Target, an acyl carrier protein from Actinomycetes: MKVDEELVRILVDDLDLDEAAVRPEHSLEDAGLDSLSIVELSVSLSSQLGVEISEEDLVSAATVGDIDRMVAERRGNGPTRP
Starting binder, an antibody Fv given as its heavy and light variable domains: VH: QVQLQQSGPELEKPGASVKISCKASGYTSKRSVSNWVKQSHGKSLEWIGLIFPRNGVPSYNQKFRGKATLTVDKSSSTAYMDLLSLTSEDSAVYFCARMEGNSRSFAYWGSGTPVTVSS VL: DIELTQSPAIMSASPGEKVTMTCSASSSVSELHWYQQKSGTSPKRWIYDTSNLASGVPGRFSGSGSGNSYSLTISSVEAEDDATYYCQQGYLEHATFGSGTKVEIK

Predicted structure:
């Protein structure tokens, strides 16, 4: 299963992660996500996609695929979007 | 190593605005995060917010939403904080500080910008 | 928000004495940081990620702790250690600071 294109753009272009490492089965460490990049990801999701996911929820994710699922759920279950 | 140079002291009247600058020099990591911290006289440190110099995206402590606005000028490696609608409660020393690498600590600090709001 | 409570607020010590100050968090954190601030100057990172000494920090300083209880120890204080020490955390939410421990050397 592929990671959403908008999420990949944020991870690769904004966070400057290696595109080859951004795969749904990869752990956050294998993708190159660290403490500061998690902060940047949370802020970028809010500012660029209007998706509110806390740092606490992001660090609970085991893989990039888990993050992708969180983003999809918030977009699908986000009745407060304008 | 990073050096942070802040603009000089400000003396302002209530209701005015002030813009504080923080220029970075030296090598920074790609995930450098600029932060602003308030220290009122005789009191502890308060985190105001952060901004990513690379893309200019800010995030604020809720207490400072509407009071502080954070921006960056990527070409000059300078971060800015605007303080709006000043009151005497805004009198403090304001520091810029940097998170670097894989740590949530503030590795580098500016010299501080005193702001005094007089009636 | 996580509150950080530092103790003591003020302490006095003579050169050569061992001093210990504490920082208690209202909720468990994974790591804690310490800053030294001398009057009229900016804070300096002193200890980060609980126990790592920042560059240039003398070996007489040490940090320890886990969960919600952390400490900074100076094994044998010197006159230059006269300062206020702040703890800080950035876990999960935005950064918060303790109220400080002022160390006065006599």

Every structure and every binding outcome described here is a computer prediction, and none has been measured. Residues are numbered sequentially along each chain, not by an antibody scheme.

The site on the target is a strongly acidic surface with a greasy strip through it. Asp13, Asp14, Asp16 and Asp34 lie on one side, and Glu52, Glu55 and Glu56 on the other. Between them run Leu36, Val39 and Val43, with Glu40 close by and Ser35 next to Leu36. In the starting model, heavy Lys30 pairs with Asp16, heavy Phe52 covers Val39, Glu40 and Val43, and heavy Arg104 reaches Ser35, Val39 and Glu55. The light chain adds little beyond Leu92, which touches Glu56.

Round 1 makes one substitution, light Gly90Leu, in CDR-L3. Predicted binding is improved, and the variant becomes the template. Gly90 has no steady contact with the target, whereas Leu90 rests against Val39. Light Tyr91 also gains contacts with Glu55 and Glu56. A plausible reason is that leucine supplies a greasy surface that glycine lacks.

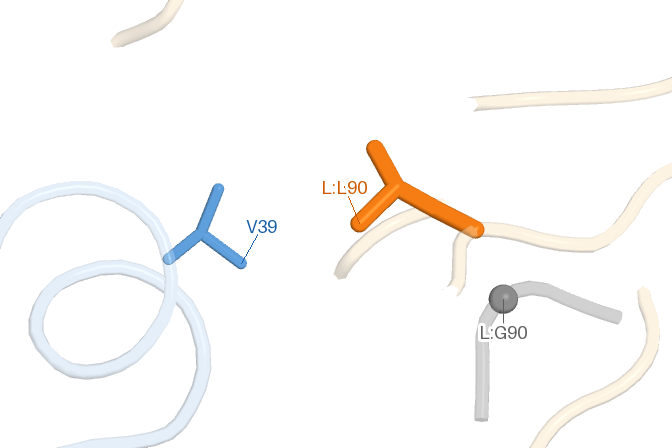
Light Gly90Leu beside target Val39, with the old side chain in gray, the new one in orange and the target residue in blue. Dashes in these pictures mark polar contacts in a single prediction; the text follows the consensus of the predictions, so the two can differ.

Round 2 combines heavy Phe52Tyr (CDR-H2), heavy Arg104Leu (CDR-H3) and light Leu92Phe (CDR-L3). The trio underperforms badly in silico, so the template stays. Phe52 covers Val39, Glu40 and Val43; Arg104 hydrogen-bonds to Ser35 and forms a salt bridge with Glu55; Leu92 also meets Glu55. None of the three new side chains is placed reliably. Losing Arg104's positive charge may contribute, but the trio cannot show which change does the harm.

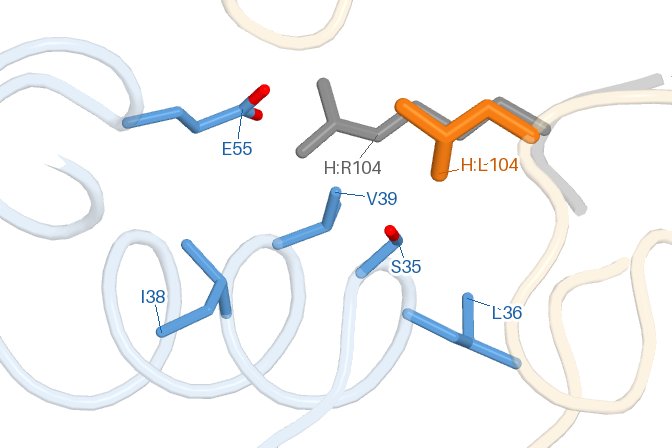
Heavy Arg104Leu, with target Ser35, Leu36, Ile38, Val39 and Glu55.

Round 3 tests heavy Gly101Lys in CDR-H3. Predicted binding is reduced, and the template is kept. Gly101 sits at the edge of Asp34 and Leu36, making only slight contact. The model gives no dependable position for Lys101, so the contacts leave the result unexplained; a positive charge near Asp34 might have been expected to help.

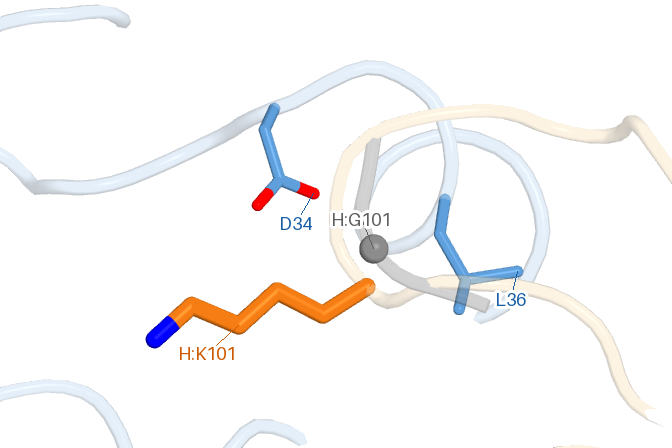
Heavy Gly101Lys, with target Asp34 and Leu36.

Round 4 brings together heavy Arg54Lys and heavy Pro58Gly, both in CDR-H2, and light Glu93Lys in CDR-L3. The combination outperforms the template in silico and replaces it. Arg54 contacts Asp14, Asp16 and Glu40; Lys54 concentrates on Asp13 and Asp16, with a salt bridge to the latter. Position 58 only grazes Val43 before and after. Glu93 hydrogen-bonds to Ser42, while Lys93 touches Ser42 and Val43 and pairs with Glu52. Swapping a negative charge for a positive one beside Glu52 probably suits the site, though the credit cannot yet be divided.

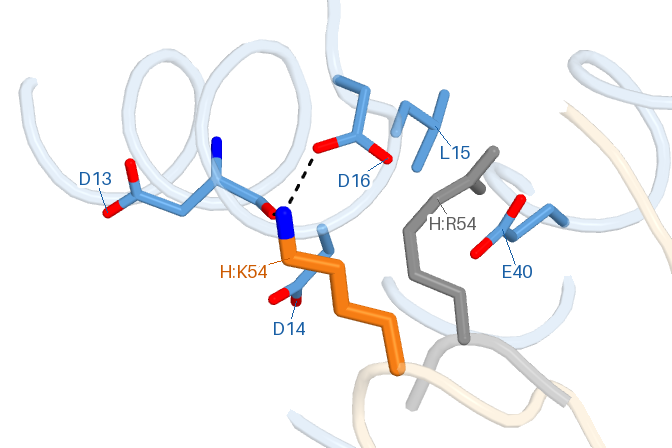
Heavy Arg54Lys, with target Asp13, Asp14, Leu15, Asp16 and Glu40.

Round 5 combines heavy Arg31Phe (CDR-H1), heavy Arg104Tyr and light Leu92Arg. Predicted binding is strongly reduced, and the template does not change. Arg31 pairs with Asp34 and Glu40, and Arg104 with Glu55, while the backbone of Leu92 hydrogen-bonds to Glu55. All three replacements lack a trustworthy placement. Removing two positive charges from an acidic site is a likely cost, but the separate effects stay unresolved.

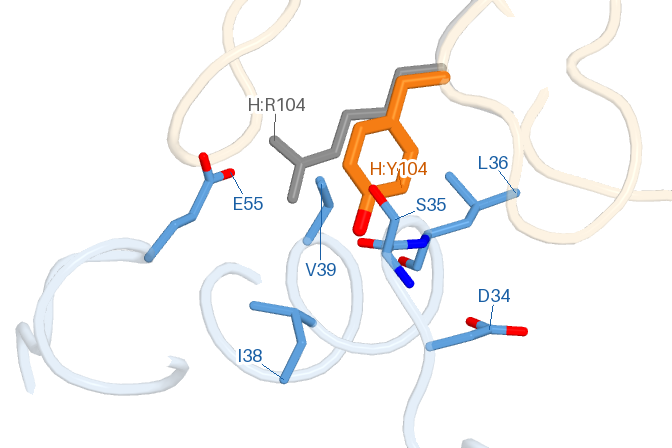
Heavy Arg104Tyr, laid onto the earlier design's pose, with target Asp34, Ser35, Leu36, Ile38, Val39 and Glu55.

Round 6 changes heavy Lys30 in CDR-H1, as Lys30Leu. The variant underperforms in silico and is not carried forward. Lys30 hydrogen-bonds to the backbone of Asp16, while Leu30 has no steady contact. Arg31 and Val33 also lose contacts with Leu36, although light Leu92 gains some with Ser54 and Glu55. Leucine can neither make lysine's polar contact nor offer its charge, which may explain the loss.

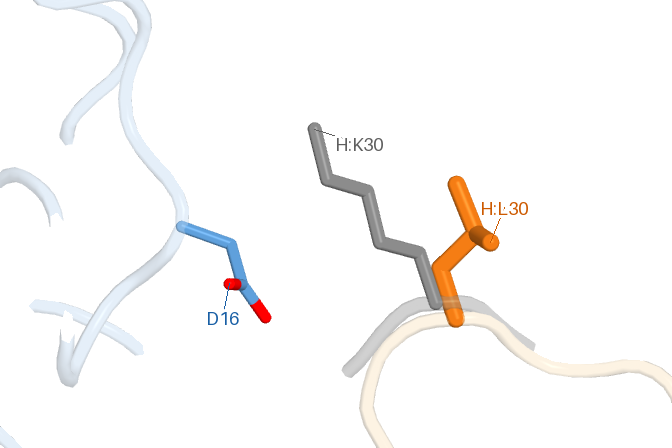
Heavy Lys30Leu, with target Asp16.

Round 7 substitutes light Lys93Glu, restoring the starting residue at this one position. Predicted binding is reduced, so Lys93 stays in the template. Glu93 regains the hydrogen bond to Ser42 and still touches Val43, but the salt bridge with Glu52 and the backbone hydrogen bond to Glu55 disappear. A negative charge is probably unwelcome beside those glutamates. With the other two changes from round 4 held fixed, lysine is favored here.

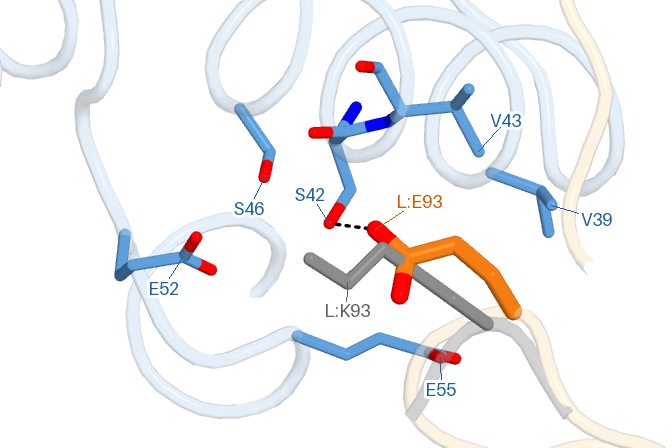
Light Lys93Glu, with target Val39, Ser42, Val43, Ser46, Glu52 and Glu55.

Round 8 tests light Tyr91Glu in CDR-L3. Predicted binding is improved, and Glu91 enters the template. Tyr91 touches and hydrogen-bonds to Glu56. Glu91 instead lies near Glu55, a residue of the same charge, and heavy Arg104 loses its salt bridge with Glu55. A new contact between heavy Lys54 and Asp13 hardly seems enough compensation. The listed contacts do not account for this gain.

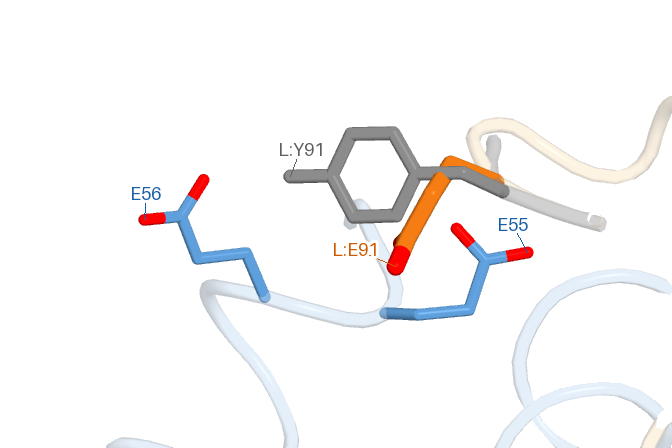
Light Tyr91Glu, with target Glu55 and Glu56.

Round 9 tests heavy Arg104Leu on its own. It underperforms the template in silico and is set aside. Arg104 hydrogen-bonds to the side chain and backbone of Ser35 and lies against Val39 and Glu55. Leu104 keeps greasy contact with Val39 and adds Leu36, but the hydrogen bonds go. Light Glu31 also loses its hydrogen bond to Ser35. The likely reason is that leucine replaces arginine's bulk but not its polar reach.

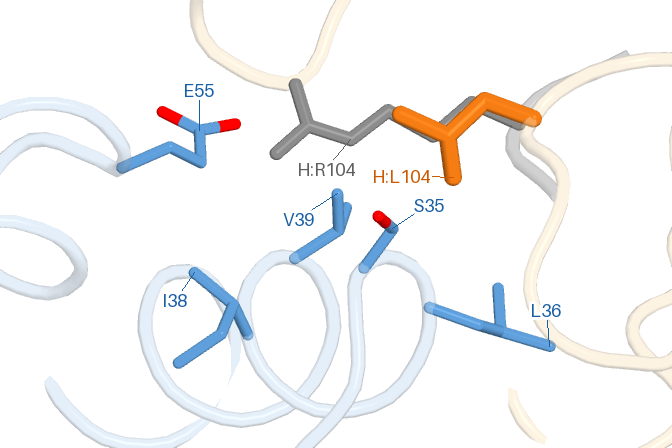
Heavy Arg104Leu on the newer template, with target Ser35, Leu36, Ile38, Val39 and Glu55.

Round 10 joins heavy Asn102Gln (CDR-H3) with light Leu90Ile and light Lys93Leu. Predicted binding is strongly reduced, and the template is retained. Asn102 touches Asp34 and hydrogen-bonds to the backbone of Ser35, Leu90 covers Val39, and Lys93 pairs with Glu52. No replacement is placed with confidence. Loss of the charge at position 93 is a reasonable suspect, but the grouping hides each contribution.

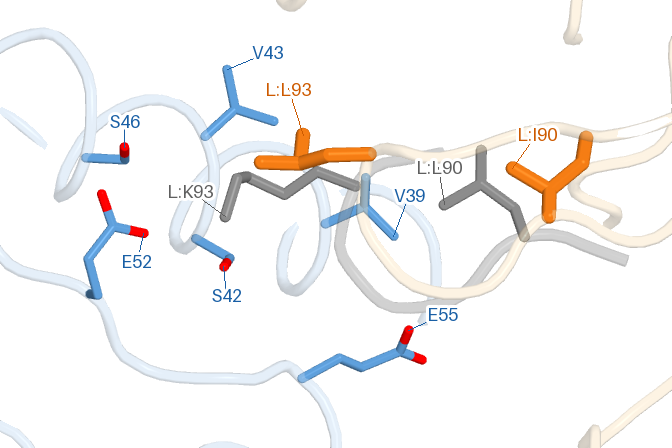
Light Lys93Leu and light Leu90Ile, with target Val39, Ser42, Val43, Ser46, Glu52 and Glu55.

Round 11 combines heavy Phe52Tyr with two CDR-H3 substitutions, heavy Glu100Asp and heavy Arg104Glu. The result falls far below the template in silico, which therefore stands. Phe52 covers the greasy strip, Glu100 just brushes Leu36, and Arg104 holds Ser35 and sits by Glu55. The new residues have no reliable positions. Reversing the charge at 104 next to Glu55 probably hurts, though the other two changes may share the blame.

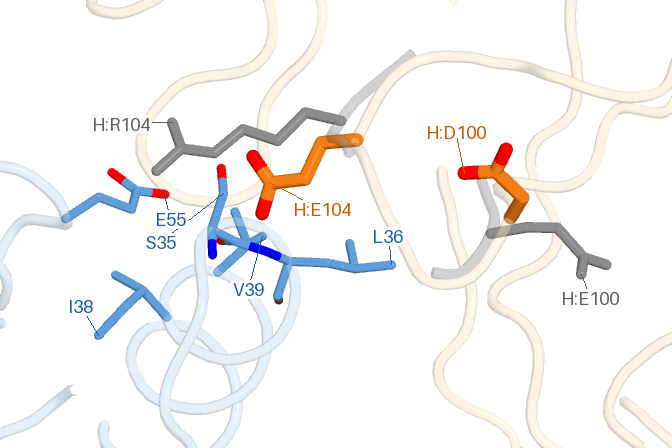
Heavy Arg104Glu and heavy Glu100Asp, laid onto the earlier design's pose, with target Ser35, Leu36, Ile38, Val39 and Glu55.

Round 12 replaces the same arginine alone, as heavy Arg104Gly. Predicted binding drops sharply, and Arg104 remains in the template. The contacts with Ser35, Val39 and Glu55 have no dependable successor. Glycine has no side chain with which to rebuild them, which fits the size of the loss.

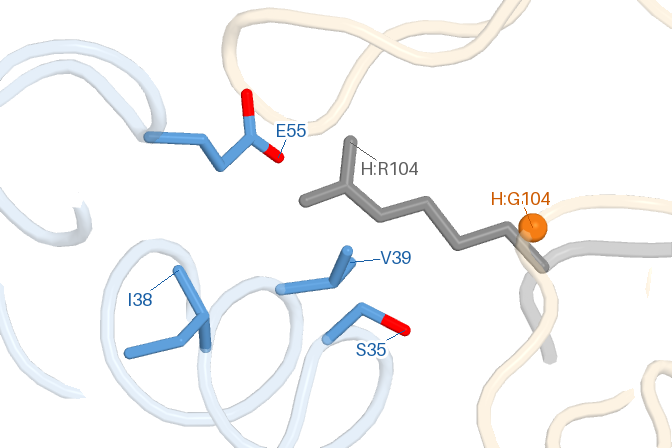
Heavy Arg104Gly, with target Ser35, Ile38, Val39 and Glu55.

Round 13 tries heavy Arg104Ser. This too is far worse than the template in silico, and it goes no further. Ser104 has no steady target contact. The backbone of Asn102 picks up a hydrogen bond to Ser35, but heavy Asn55 loses its contacts with Asp14. Serine is polar, yet probably too short to do arginine's work.

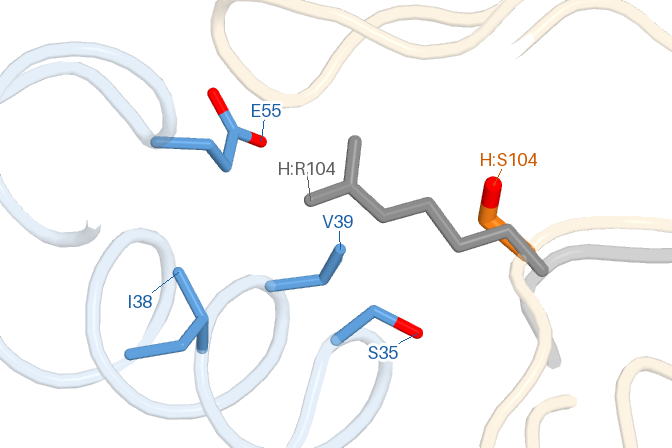
Heavy Arg104Ser, with target Ser35, Ile38, Val39 and Glu55.

Round 14 returns to heavy Gly101Lys, now on a template carrying Lys54, Gly58, Glu91 and Lys93. Predicted binding is improved, and Lys101 joins the template. Like Gly101, it only skims Asp34 and Leu36. The larger shift is in Arg31, which leaves Asp34, Leu36 and Ser37 for Leu15, Asp16 and the backbone of Asp14. Added positive charge may suit this acidic area, but round 3 shows that the benefit depends on context.

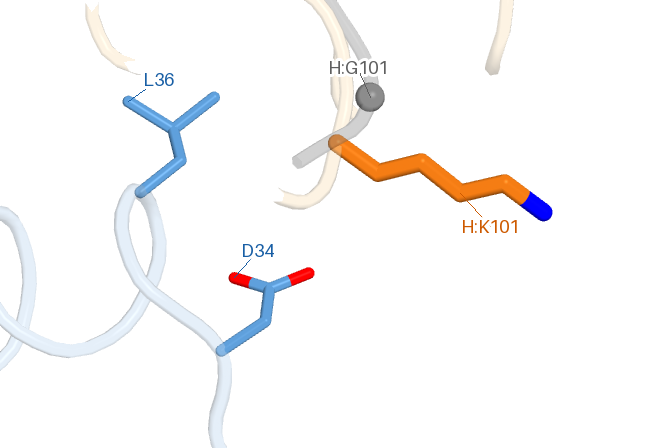
Heavy Gly101Lys on the newer template, with target Asp34 and Leu36.

Round 15 makes light Leu92Asn in CDR-L3. Predicted binding is strongly reduced, and the template keeps Leu92. Both residues make the same backbone hydrogen bond to Glu55. Arg104 loses its contact with Glu55, while Lys54 and Val57 gain contacts elsewhere. These modest shifts do not explain so large a drop.

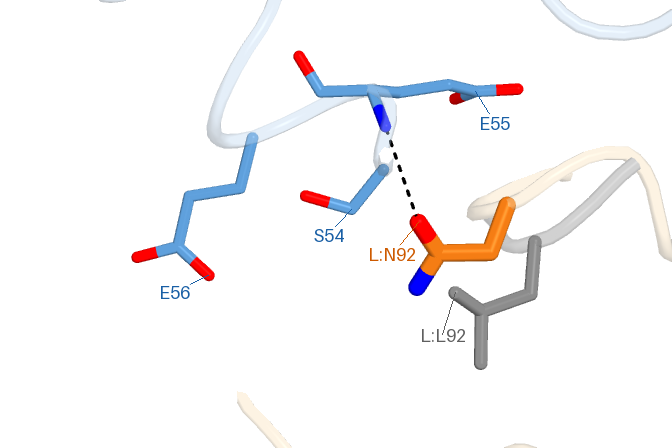
Light Leu92Asn, with target Ser54, Glu55 and Glu56.

Round 16 pairs light Leu92Asn with two CDR-H2 substitutions, heavy Asn55Thr and heavy Val57Leu. Predicted binding is essentially unchanged, so the template stays. Thr55 still touches Asp14 but loses the hydrogen bond. Leu57 reaches Ser44, Ser47 and Gln48, where Val57 only skirts Val43 and Ser47. Leucine's larger surface may offset some of the cost seen with Asn92 alone, but Thr55 could also contribute.

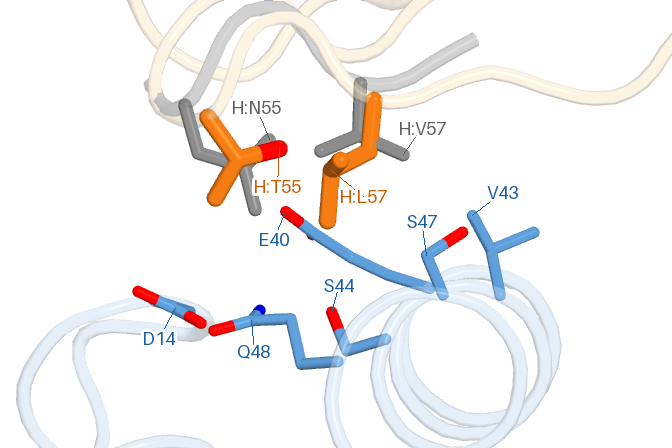
Heavy Asn55Thr and heavy Val57Leu, with target Asp14, Glu40, Val43, Ser44, Ser47 and Gln48.

Round 17 combines heavy Ser32Tyr (CDR-H1), heavy Val57Leu and light Leu92Asn. Predicted binding is reduced, and nothing is carried forward. Position 32 has no steady target contact with either residue. Leu57 again reaches Ser47 and Gln48, but Arg31 gives up Asp14, Leu15 and Asp16 for Asp34. Weaker engagement of that acidic edge may matter, though the cause cannot be assigned to one substitution.

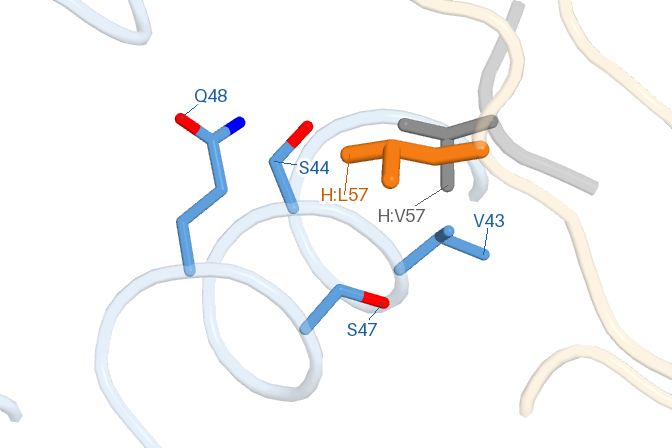
Heavy Val57Leu, with target Val43, Ser44, Ser47 and Gln48.

Round 18 tests light Glu91Ser. The variant underperforms in silico, leaving the template as it was. Ser91 removes the like charge near Glu55 and makes only marginal contact there, while Lys54 and Val57 gain contacts. Relief of repulsion alone would predict the opposite result, so the contacts again fail to explain the preference for glutamate.

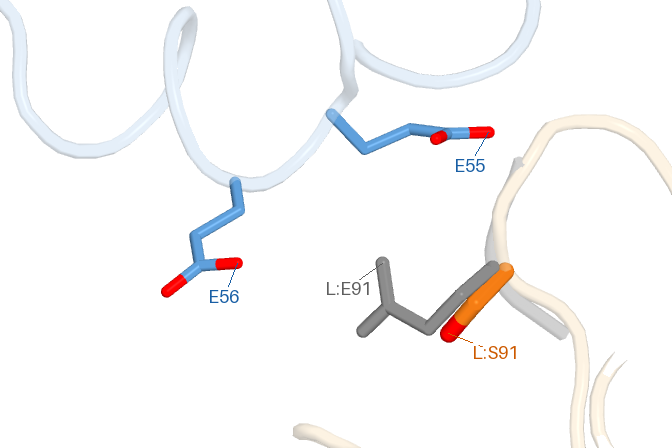
Light Glu91Ser, with target Glu55 and Glu56.

The best design overall is therefore the round 14 template. It carries heavy Arg54Lys, Pro58Gly and Gly101Lys, and light Gly90Leu, Tyr91Glu and Glu93Lys. Its predicted binding is far better than the starting design's, and its interface is modelled with confidence.

Final design, heavy and light variable domains: VH: QVQLQQSGPELEKPGASVKISCKASGYTSKRSVSNWVKQSHGKSLEWIGLIFPKNGVGSYNQKFRGKATLTVDKSSSTAYMDLLSLTSEDSAVYFCARMEKNSRSFAYWGSGTPVTVSS VL: DIELTQSPAIMSASPGEKVTMTCSASSSVSELHWYQQKSGTSPKRWIYDTSNLASGVPGRFSGSGSGNSYSLTISSVEAEDDATYYCQQLELKHATFGSGTKVEIK

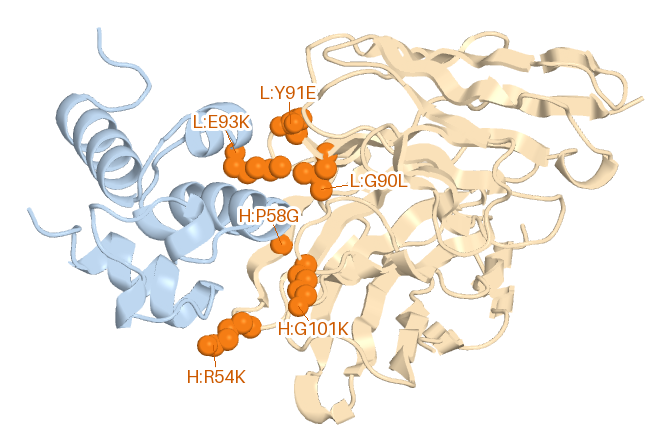
The whole final complex, with the target in pale blue, the binder in pale orange and the side chains that differ from the start as orange spheres.

What the predictions favor is a binder that brings positive charge to the acidic edges and greasy side chains to the strip between them. Heavy 104 is the clearest case: it wants arginine, long and charged, at Ser35, Val39 and Glu55. Leucine alone costs something, and glycine or serine much more. Light 93 favors lysine over glutamate near Glu52, and light 90 favors leucine over glycine on Val39.

On the heavy chain, Arg31 and Lys54 serve the Asp14 and Asp16 side, but neither has been isolated. Lys30 beats leucine in an earlier template, though it makes no listed contact in the final model. Val33 and Met99 meet Leu36 and were never varied. Phe52 covers Val39 and Val43; tyrosine there appears only in failing groups, so its own effect is unknown.

Charge is not the whole story. Light 91 favors glutamate over tyrosine and serine despite nearby Glu55, and light 92 favors leucine over asparagine when tested alone; the contacts explain neither. Lysine at heavy 101 helps only in the later template. The predictions advise against shortening Arg104 or returning an acid to light 93, and they suggest retesting a substitution once its surroundings have changed.